The target was a FAS1-like dehydratase domain-containing protein.

Target sequence: MRFFEDLQVGQRRELGSYMFTAEEIKRFAQQFDPQRFHLDEEEGRNSLFGGLAASGWHVGSVCMKLIVADNQRLAEIARSRGEAIAVGGPSPGFRELRWLKPVLAGDTITFSSEIDSLRASASRPQWGILQARNTGTNQRGELVFSVLASAFVPRRNNG

Starting minibinder sequence: PTEEELEERILDIYLEAKKGPTEEHLEEFLEAYVELAEVTGESVEQAIFFFFFFFFFFFFKKSS

The two are predicted to dock like this:
């Protein structure tokens, strides 16, 4: 995780990629979104998706997984250098959650994040709030996922 | 309440829940996320799903 003072509007990071295999799509759906077009290839092909489709919530969950992994990577770098470790706060919400195109079995989605806004917490001076646009793009360059998400981030110097 | 006030409320609930989560904290979180969705014009259903995916397991189903 980064400290509030290290953030700048417009900063972009690539979070990584994930291939949505049929096996992973079905595994997620069995637990969290058990609709037939997420569980069965024939039902998916016969649906408006035109194939076995990942749950939109699966796509959003992979985005969060990659954000957490990147934050853990940054924390490990800071720890290895003996530096202060930024421990994030909650995500208070989101706006404009969009599943813009189907994600089908075999698609690889690359996720990125860009800082849209920053503000200091009014009630808790040790915290700031960032708002970032998180996106997913498939292997054909098409935008499939977008969300404007908020997160509390620690401040280095007022907390 | 404004979007900002609701965001601050969620932070306050989070900081208290870290000390020892209770069922009352769960209710407070759900109310705040629903209210935030209403203020921002987002889907209440998506807000509830967001809460369960990202926070409920962190605080209220950790048992192993």
């Amino acid at each position: 995780m980064r400290f509030f003072e290290d953030l700048q509007v417009g900063q972009r990071r690539e979070l990584g990629s994930y291939m949505f295999t049929a096996e992973e799509i079905k595994r997620f759906a069995q637990q969290f979104d058990p609709q037939r077009f997420h569980l069965d290839e024939e039902e998916g092909r016969n649906s408006l998706f035109g194939g076995l489709a990942a749950s939109g919530w699966h796509v959003g969950s992979v985005c969060m997984k990659l954000i957490v992994a990147d934050n853990q990577r940054l924390a490990e770098i800071a720890r290895s250098r003996g530096e202060a470790i930024a421990v994030g706060g909650p995500s208070p919400g989101f706006r404009e959650l969009r599943w813009l195109k189907p994600v089908l079995a075999g698609d690889t989605i690359t996720f990125s994040s860009e800082i849209d806004s920053l503000r200091a917490s009014a009630s808790r001076p040790q915290w700031g709030i960032l708002q970032a646009r998180n996106t997913g793009t498939n292997q054909r360059g098409e935008l499939v996922f977008s969300v404007l998400a908020s997160a509390f981030v620690p401040r280095r110097n007022n907390g | 309440p404004t979007e900002e006030e609701l965001e601050e409320r969620i932070l306050d609930i989070y900081l208290e829940a870290k000390k020892g989560p209770t069922e009352e904290h769960l209710e407070e979180f759900l109310e705040a996320y629903v209210e935030l969705a209403e203020v921002t014009g987002e889907s209440v259903e998506q807000a509830i799903f967001f809460f369960f995916f990202f926070f409920f397991f962190f605080f209220f189903k950790k048992s192993s």

All structures and effects on binding described here were predicted by computation, and none was measured.

## Candidate 1

The substitutions E4D, E7D, T40S and Q46V together had a negative predicted effect. In the starting binder, E4 and E7 formed salt bridges with target R119, T40 lay against target R95, and Q46 met target W57 and F94. Shortening all four side chains may have weakened these contacts, but the candidate could not be placed reliably on the target.

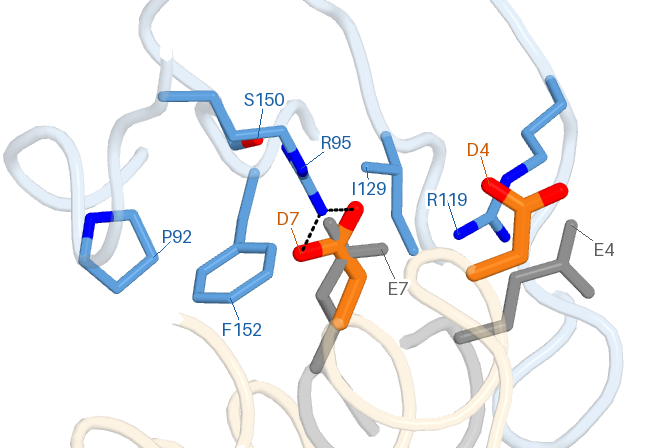
E7D and E4D are shown near target P92, R95, R119 and F152, with old side chains gray, new ones orange and target residues blue. Each close-up shows one of several predicted models, with close polar atoms joined by dashes; the text follows the consensus of the predictions, so the two can differ.

## Candidate 2

For E8N, in helix 1, the predicted effect was positive, and this candidate became the parent sequence. E8 had formed a salt bridge with target R119 and hydrogen bonds with target S121, S123 and the A122 backbone. N8 kept the S123 bond and rested against target R124, while binder E4 and L15 lost some packing. A short, neutral amide may have suited this target loop better, although the contacts alone did not explain the gain.

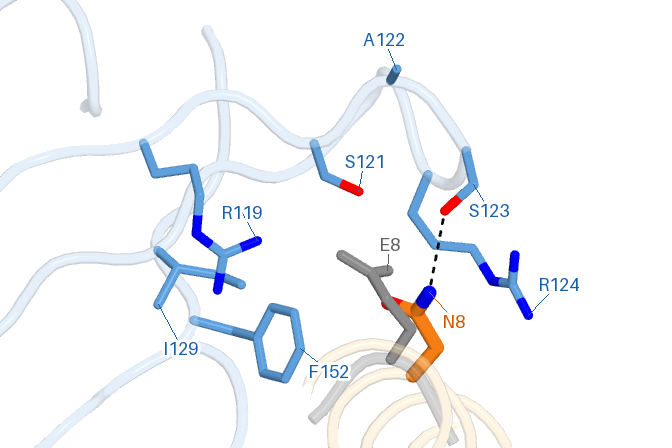
E8N is shown with target R119, S121, A122, S123 and R124.

## Candidate 3

Combining E3W, D12L and L36V had a strongly negative predicted effect. Binder E3 and D12 had paired with target R95 and R124, respectively, whereas L36 only grazed target P92 and G93. No dependable binding mode emerged. Trading two arginine partners for hydrophobic groups was a plausible cause.

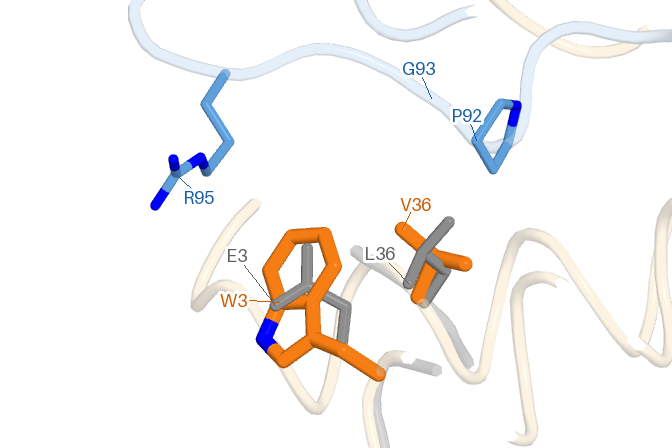
E3W and L36V are shown with target P92, G93 and R95.

## Candidate 4

The predicted effect of L30K, Q46D, F57Y and K62P was positive, and all four were carried forward. In helix 3, Q46 had packed against target W57, F94 and L97. D46 stayed against the latter two and hydrogen-bonded to W57, whose indole NH can donate to a carboxylate. Binder Y57 reached target K65 and V68, where phenylalanine had made no lasting contact.

Either new interaction could have outweighed losses elsewhere, including the salt bridge from binder E4 to target R119. Binder positions 30 and 62 had no stable target partner before or after.

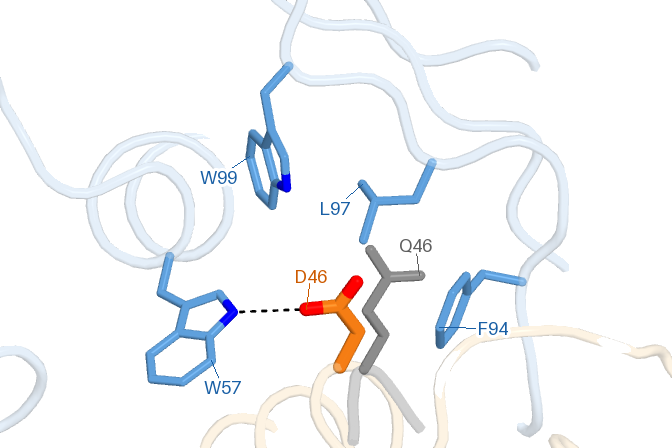
Q46D is shown with target W57, F94, L97 and W99.

## Candidate 5

With E3N, D12Q and Y14A, the predicted effect was strongly negative. The amides removed the charges that had paired with target R95 and R124. Alanine removed a side chain that had covered target G89 and P90 and hydrogen-bonded to the G88 backbone. The modelled complex was uncertain, and any of these losses could have mattered.

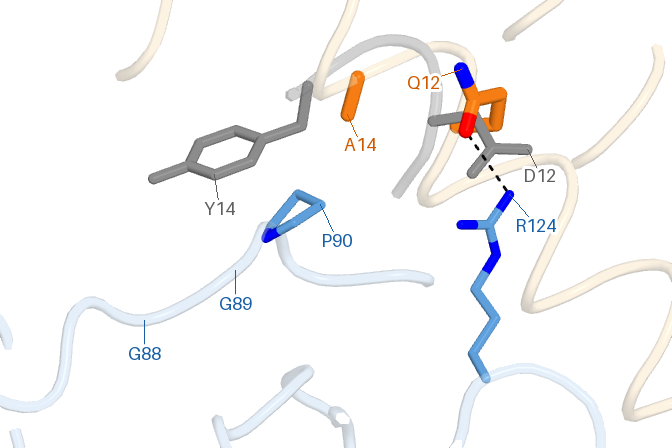
Y14A and D12Q are shown with target G88, G89, P90 and R124.

## Candidate 6

E7S alone had a positive predicted effect and entered the parent sequence. Serine kept the glutamate's contacts with target P92 and F152 but gave up its salt bridge to target R119, which therefore appeared dispensable. Helix 3 contacts also shifted: binder A47 gained target F94 as binder F50 lost it, and binder F49 gained target F32. The smaller side chain may have let the helices settle more favorably.

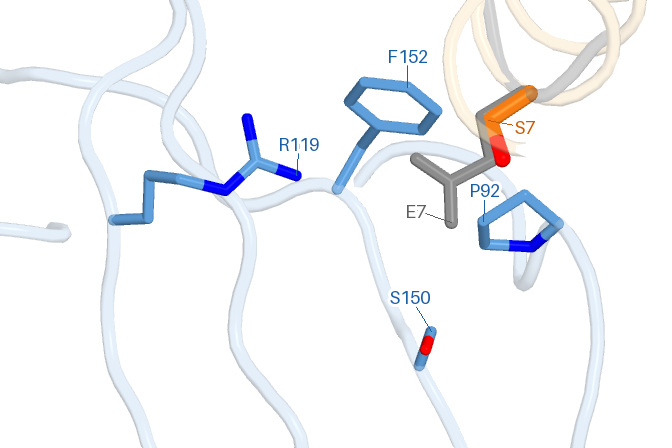
E7S is shown with target P92, R119, S150 and F152.

## Candidate 7

F49M, F55W and F58N, all in helix 3, gave a positive predicted effect and were retained. F49 had touched target F28, F32 and W57, while M49 met only W57. Binder position 55 still lacked a steady partner, and N58 merely brushed target V68, against which F58 had packed.

The substituted sites thus offered no clear explanation. Elsewhere, alongside some losses, binder E4 gained a hydrogen bond to target S123 and binder L15 reached target W127, suggesting an indirect benefit.

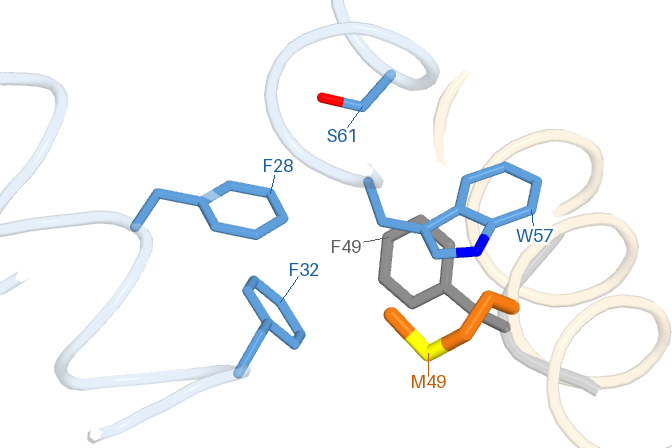
F49M is shown with target F28, F32, W57 and S61.

## Candidate 8

The single substitution Y33R, in helix 2, had a strongly negative predicted effect. Tyrosine had lain against target S91 and P92 and hydrogen-bonded to the S91 backbone. Arginine bonded to the P92 backbone instead and touched target P92 and F94. Despite gains elsewhere, binder D46 lost its packing against target W57 and F94. A rigid ring with a terminal hydroxyl probably fitted this loop better than a flexible, charged chain.

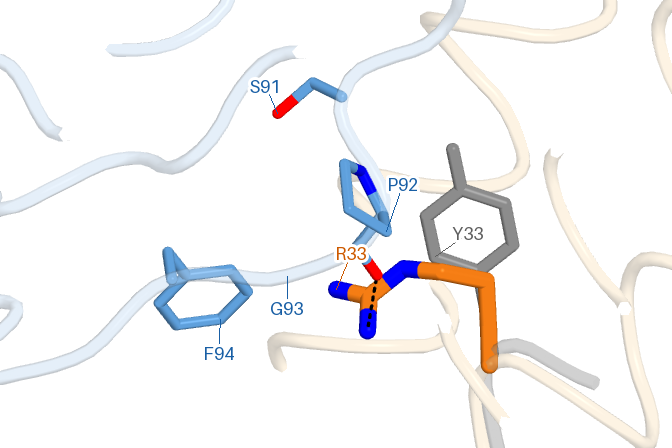
Y33R is shown with target S91, P92, G93 and F94.

## Candidate 9

For E3N, L11M and Y33A, the predicted effect was again strongly negative. Binder L11 had nestled among target P90, R124, W127 and F152. Its replacement coincided with removal of the acid that paired with target R95 and the hydroxyl that bonded to target S91. No trustworthy arrangement was found, and methionine's own contribution could not be separated.

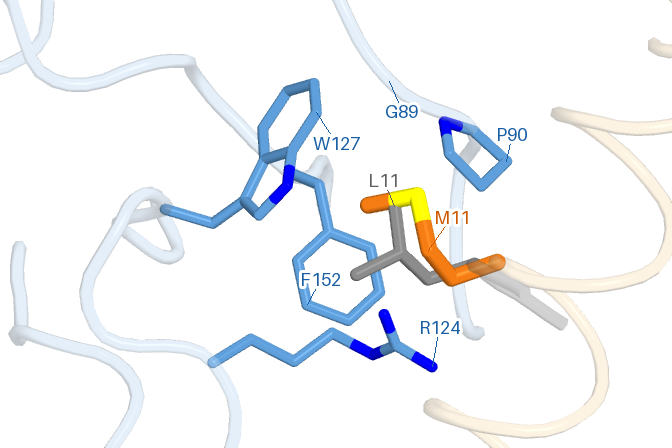
L11M is shown with target P90, R124, W127 and F152.

## Candidate 10

S7T, L11F, D46N and F52I produced a strongly negative predicted effect, leaving the binder's placement unresolved. Larger side chains at binder positions 7 and 11 may have crowded the surface around target F152, which both had touched. The candidate also neutralized the hydrogen-bond partner of target W57 and removed an aromatic neighbor of target F32, so no single cause could be assigned.

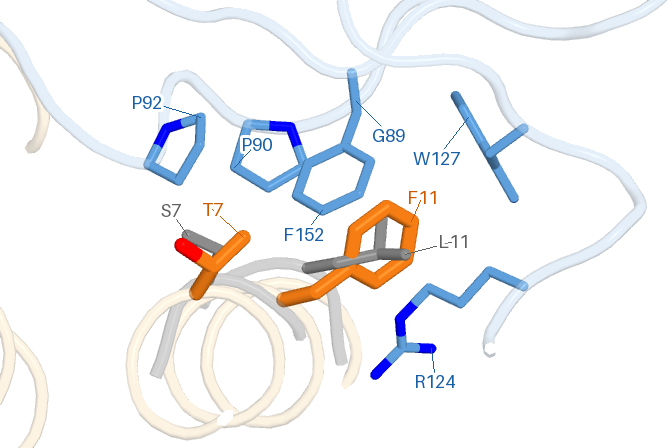
L11F and S7T are shown with target P90, P92, W127 and F152.

## Candidate 11

The pair E31K and K61I had a positive predicted effect and joined the parent sequence. Binder position 31, in helix 2, made no persistent target contact with either side chain. Near the binder's C terminus, K61 had just reached target Q72, whereas I61 had no regular partner. The interface contacts did not account for the improvement.

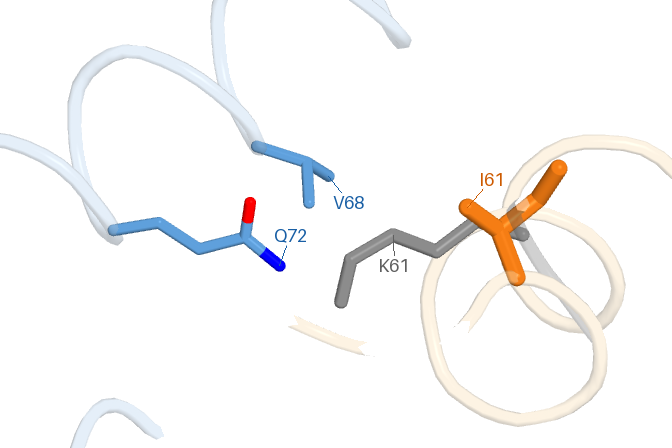
K61I is shown with target V68 and Q72.

## Candidate 12

When E3Q, I10W, D12W and F54I were combined, the predicted effect was strongly negative. Binder I10 had fitted against target P90 and P92, and binder F54 against target M64, P90 and S91. Reshaping both may have spoiled the fit to this loop, while the acids facing target R95 and R124 were again removed. The new complex was too uncertain to distinguish these explanations.

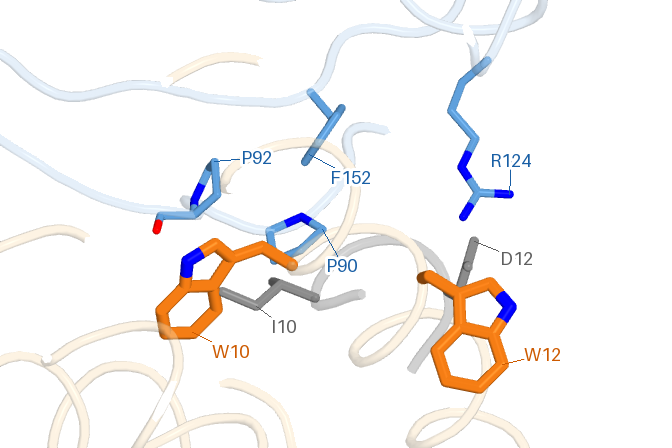
I10W and D12W are shown with target P90, P92, R124 and F152.

## Candidate 13

K18Y and F56K yielded a positive predicted effect, and both were kept. Binder K18 had lacked a steady contact, but Y18 packed against target V87, plausibly extending the nonpolar face of helix 1. Binder position 56 engaged the target stably in neither form. Elsewhere, binder Y57 regained target V68, and binder E42 lost its packing against target R95. Neither substitution was tested alone.

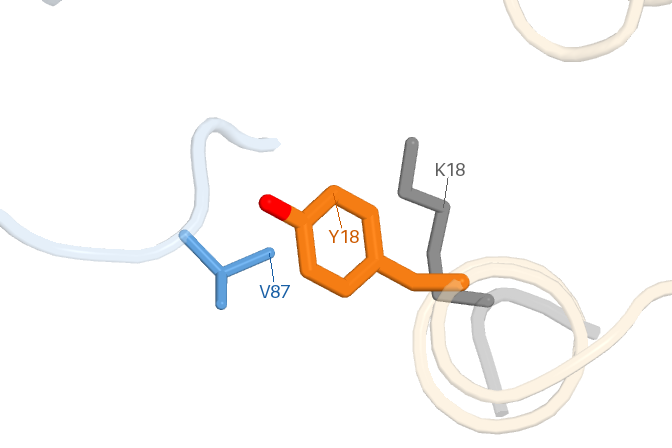
K18Y is shown with target V87.

## Candidate 14

The predicted effect of F53V, in helix 3, was strongly negative. Phenylalanine had contacted target F28, F32 and S61. Valine kept S61 and picked up target M64 but reached neither aromatic ring, and binder Y57 lost its own contact with M64. This patch appeared to need the reach and broad surface of a ring, which a short branched side chain could not supply.

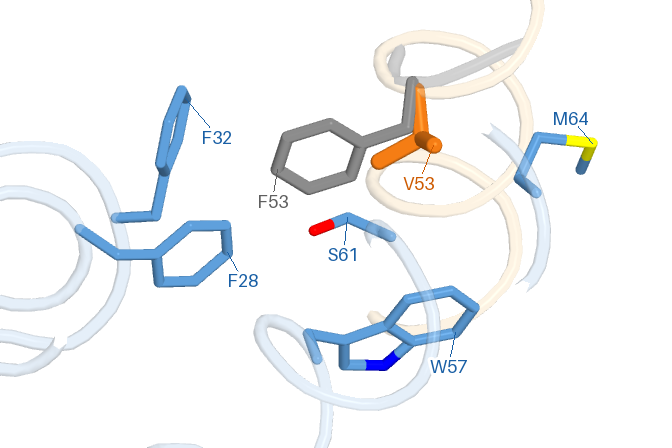
F53V is shown with target F28, F32, S61 and M64.

## Candidate 15

L15F, in helix 1, had a negative predicted effect. Phenylalanine preserved leucine's contacts with target V87 and W127 and added target G89, but binder Y18 lost its hold on V87. The larger residue may have displaced this neighbor, one helical turn away, at a cost greater than the value of the added contact.

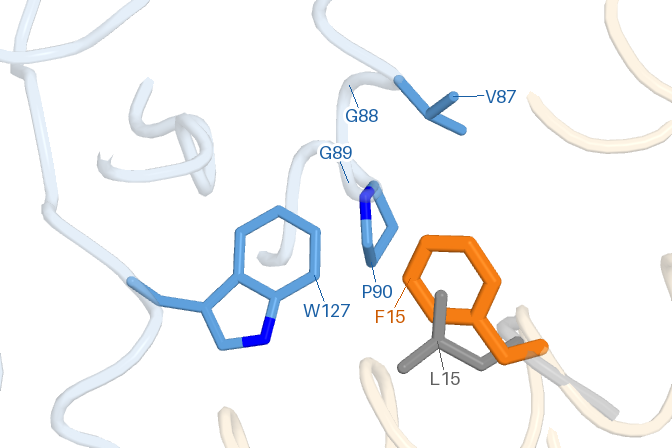
L15F is shown with target V87, G89 and W127.

## Candidate 16

Together, I10F, L11A, T40D and F52E had a strongly negative predicted effect. In the parent sequence, I10 had rested on target P90 and P92, and L11 had sat among target P90, R124, W127 and F152. A ring at position 10 may have crowded the prolines, while alanine at 11 probably left a gap. Acids also replaced binder T40 and F52, which had lain against target R95 and F32, respectively. Without a reliable model of the new complex, these explanations remained tentative.

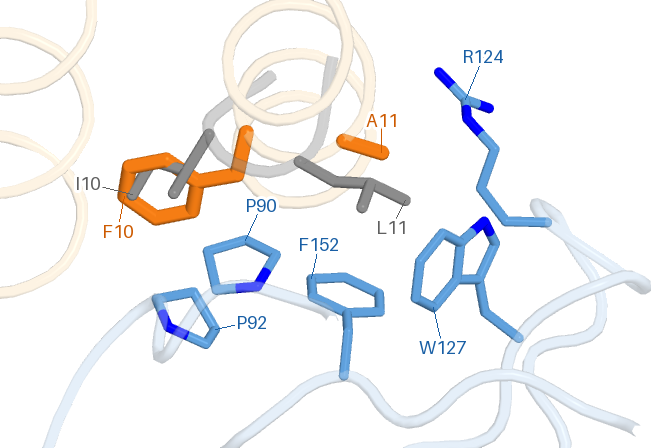
L11A and I10F are shown laid onto the parent sequence's pose, with target P90, P92, R124, W127 and F152.

## The resulting design

Candidate 13 was the best design overall, and the combined predicted effect relative to the start was strongly positive. It carried E7S, E8N, K18Y, L30K, E31K, Q46D, F49M, F55W, F56K, F57Y, F58N, K61I and K62P, and its interface was modelled with confidence.

Final sequence: PTEEELSNRILDIYLEAYKGPTEEHLEEFKKAYVELAEVTGESVEDAIMFFFFFWKYNFFIPSS

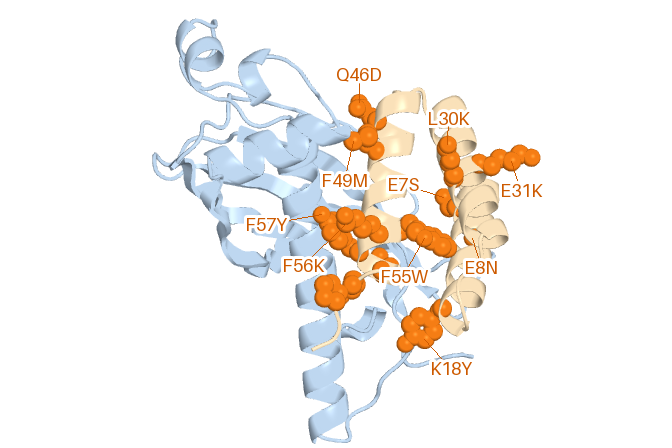
The whole final complex is shown with the target pale blue, the binder pale orange and side chains that differ from the start as orange spheres.

## What the predictions favored

Along binder helix 1, the predictions favored moderately sized aliphatic residues at I10, L11 and L15, which together covered target V87, P90, P92, W127 and F152. Binder Y14 and Y18 extended this surface along the target loop. Short, neutral polar residues, S7 and N8, each outperformed glutamate. Binder E3 and D12 retained salt bridges to target R95 and R124. Every candidate that replaced E3, L11 or D12 fared much worse, although always with other substitutions present.

Across the other helices, the favored binder used Y33 to hydrogen-bond to the target S91 backbone and F53 to meet target F28 and F32, preferences both supported by single substitutions. Binder D46 bonded to target W57, M49 packed against that same ring, and binder Y57 lay along the target helix from S61 to V68, though each of these arrived within a group. Binder F50 and F54 added aromatic packing against target M64 and S91.

The predictions argued most directly against arginine at binder position 33, valine at 53 and phenylalanine at 15. More tentatively, they discouraged bulky rings at binder positions 10 and 11 and loss of the acids at 3 and 12.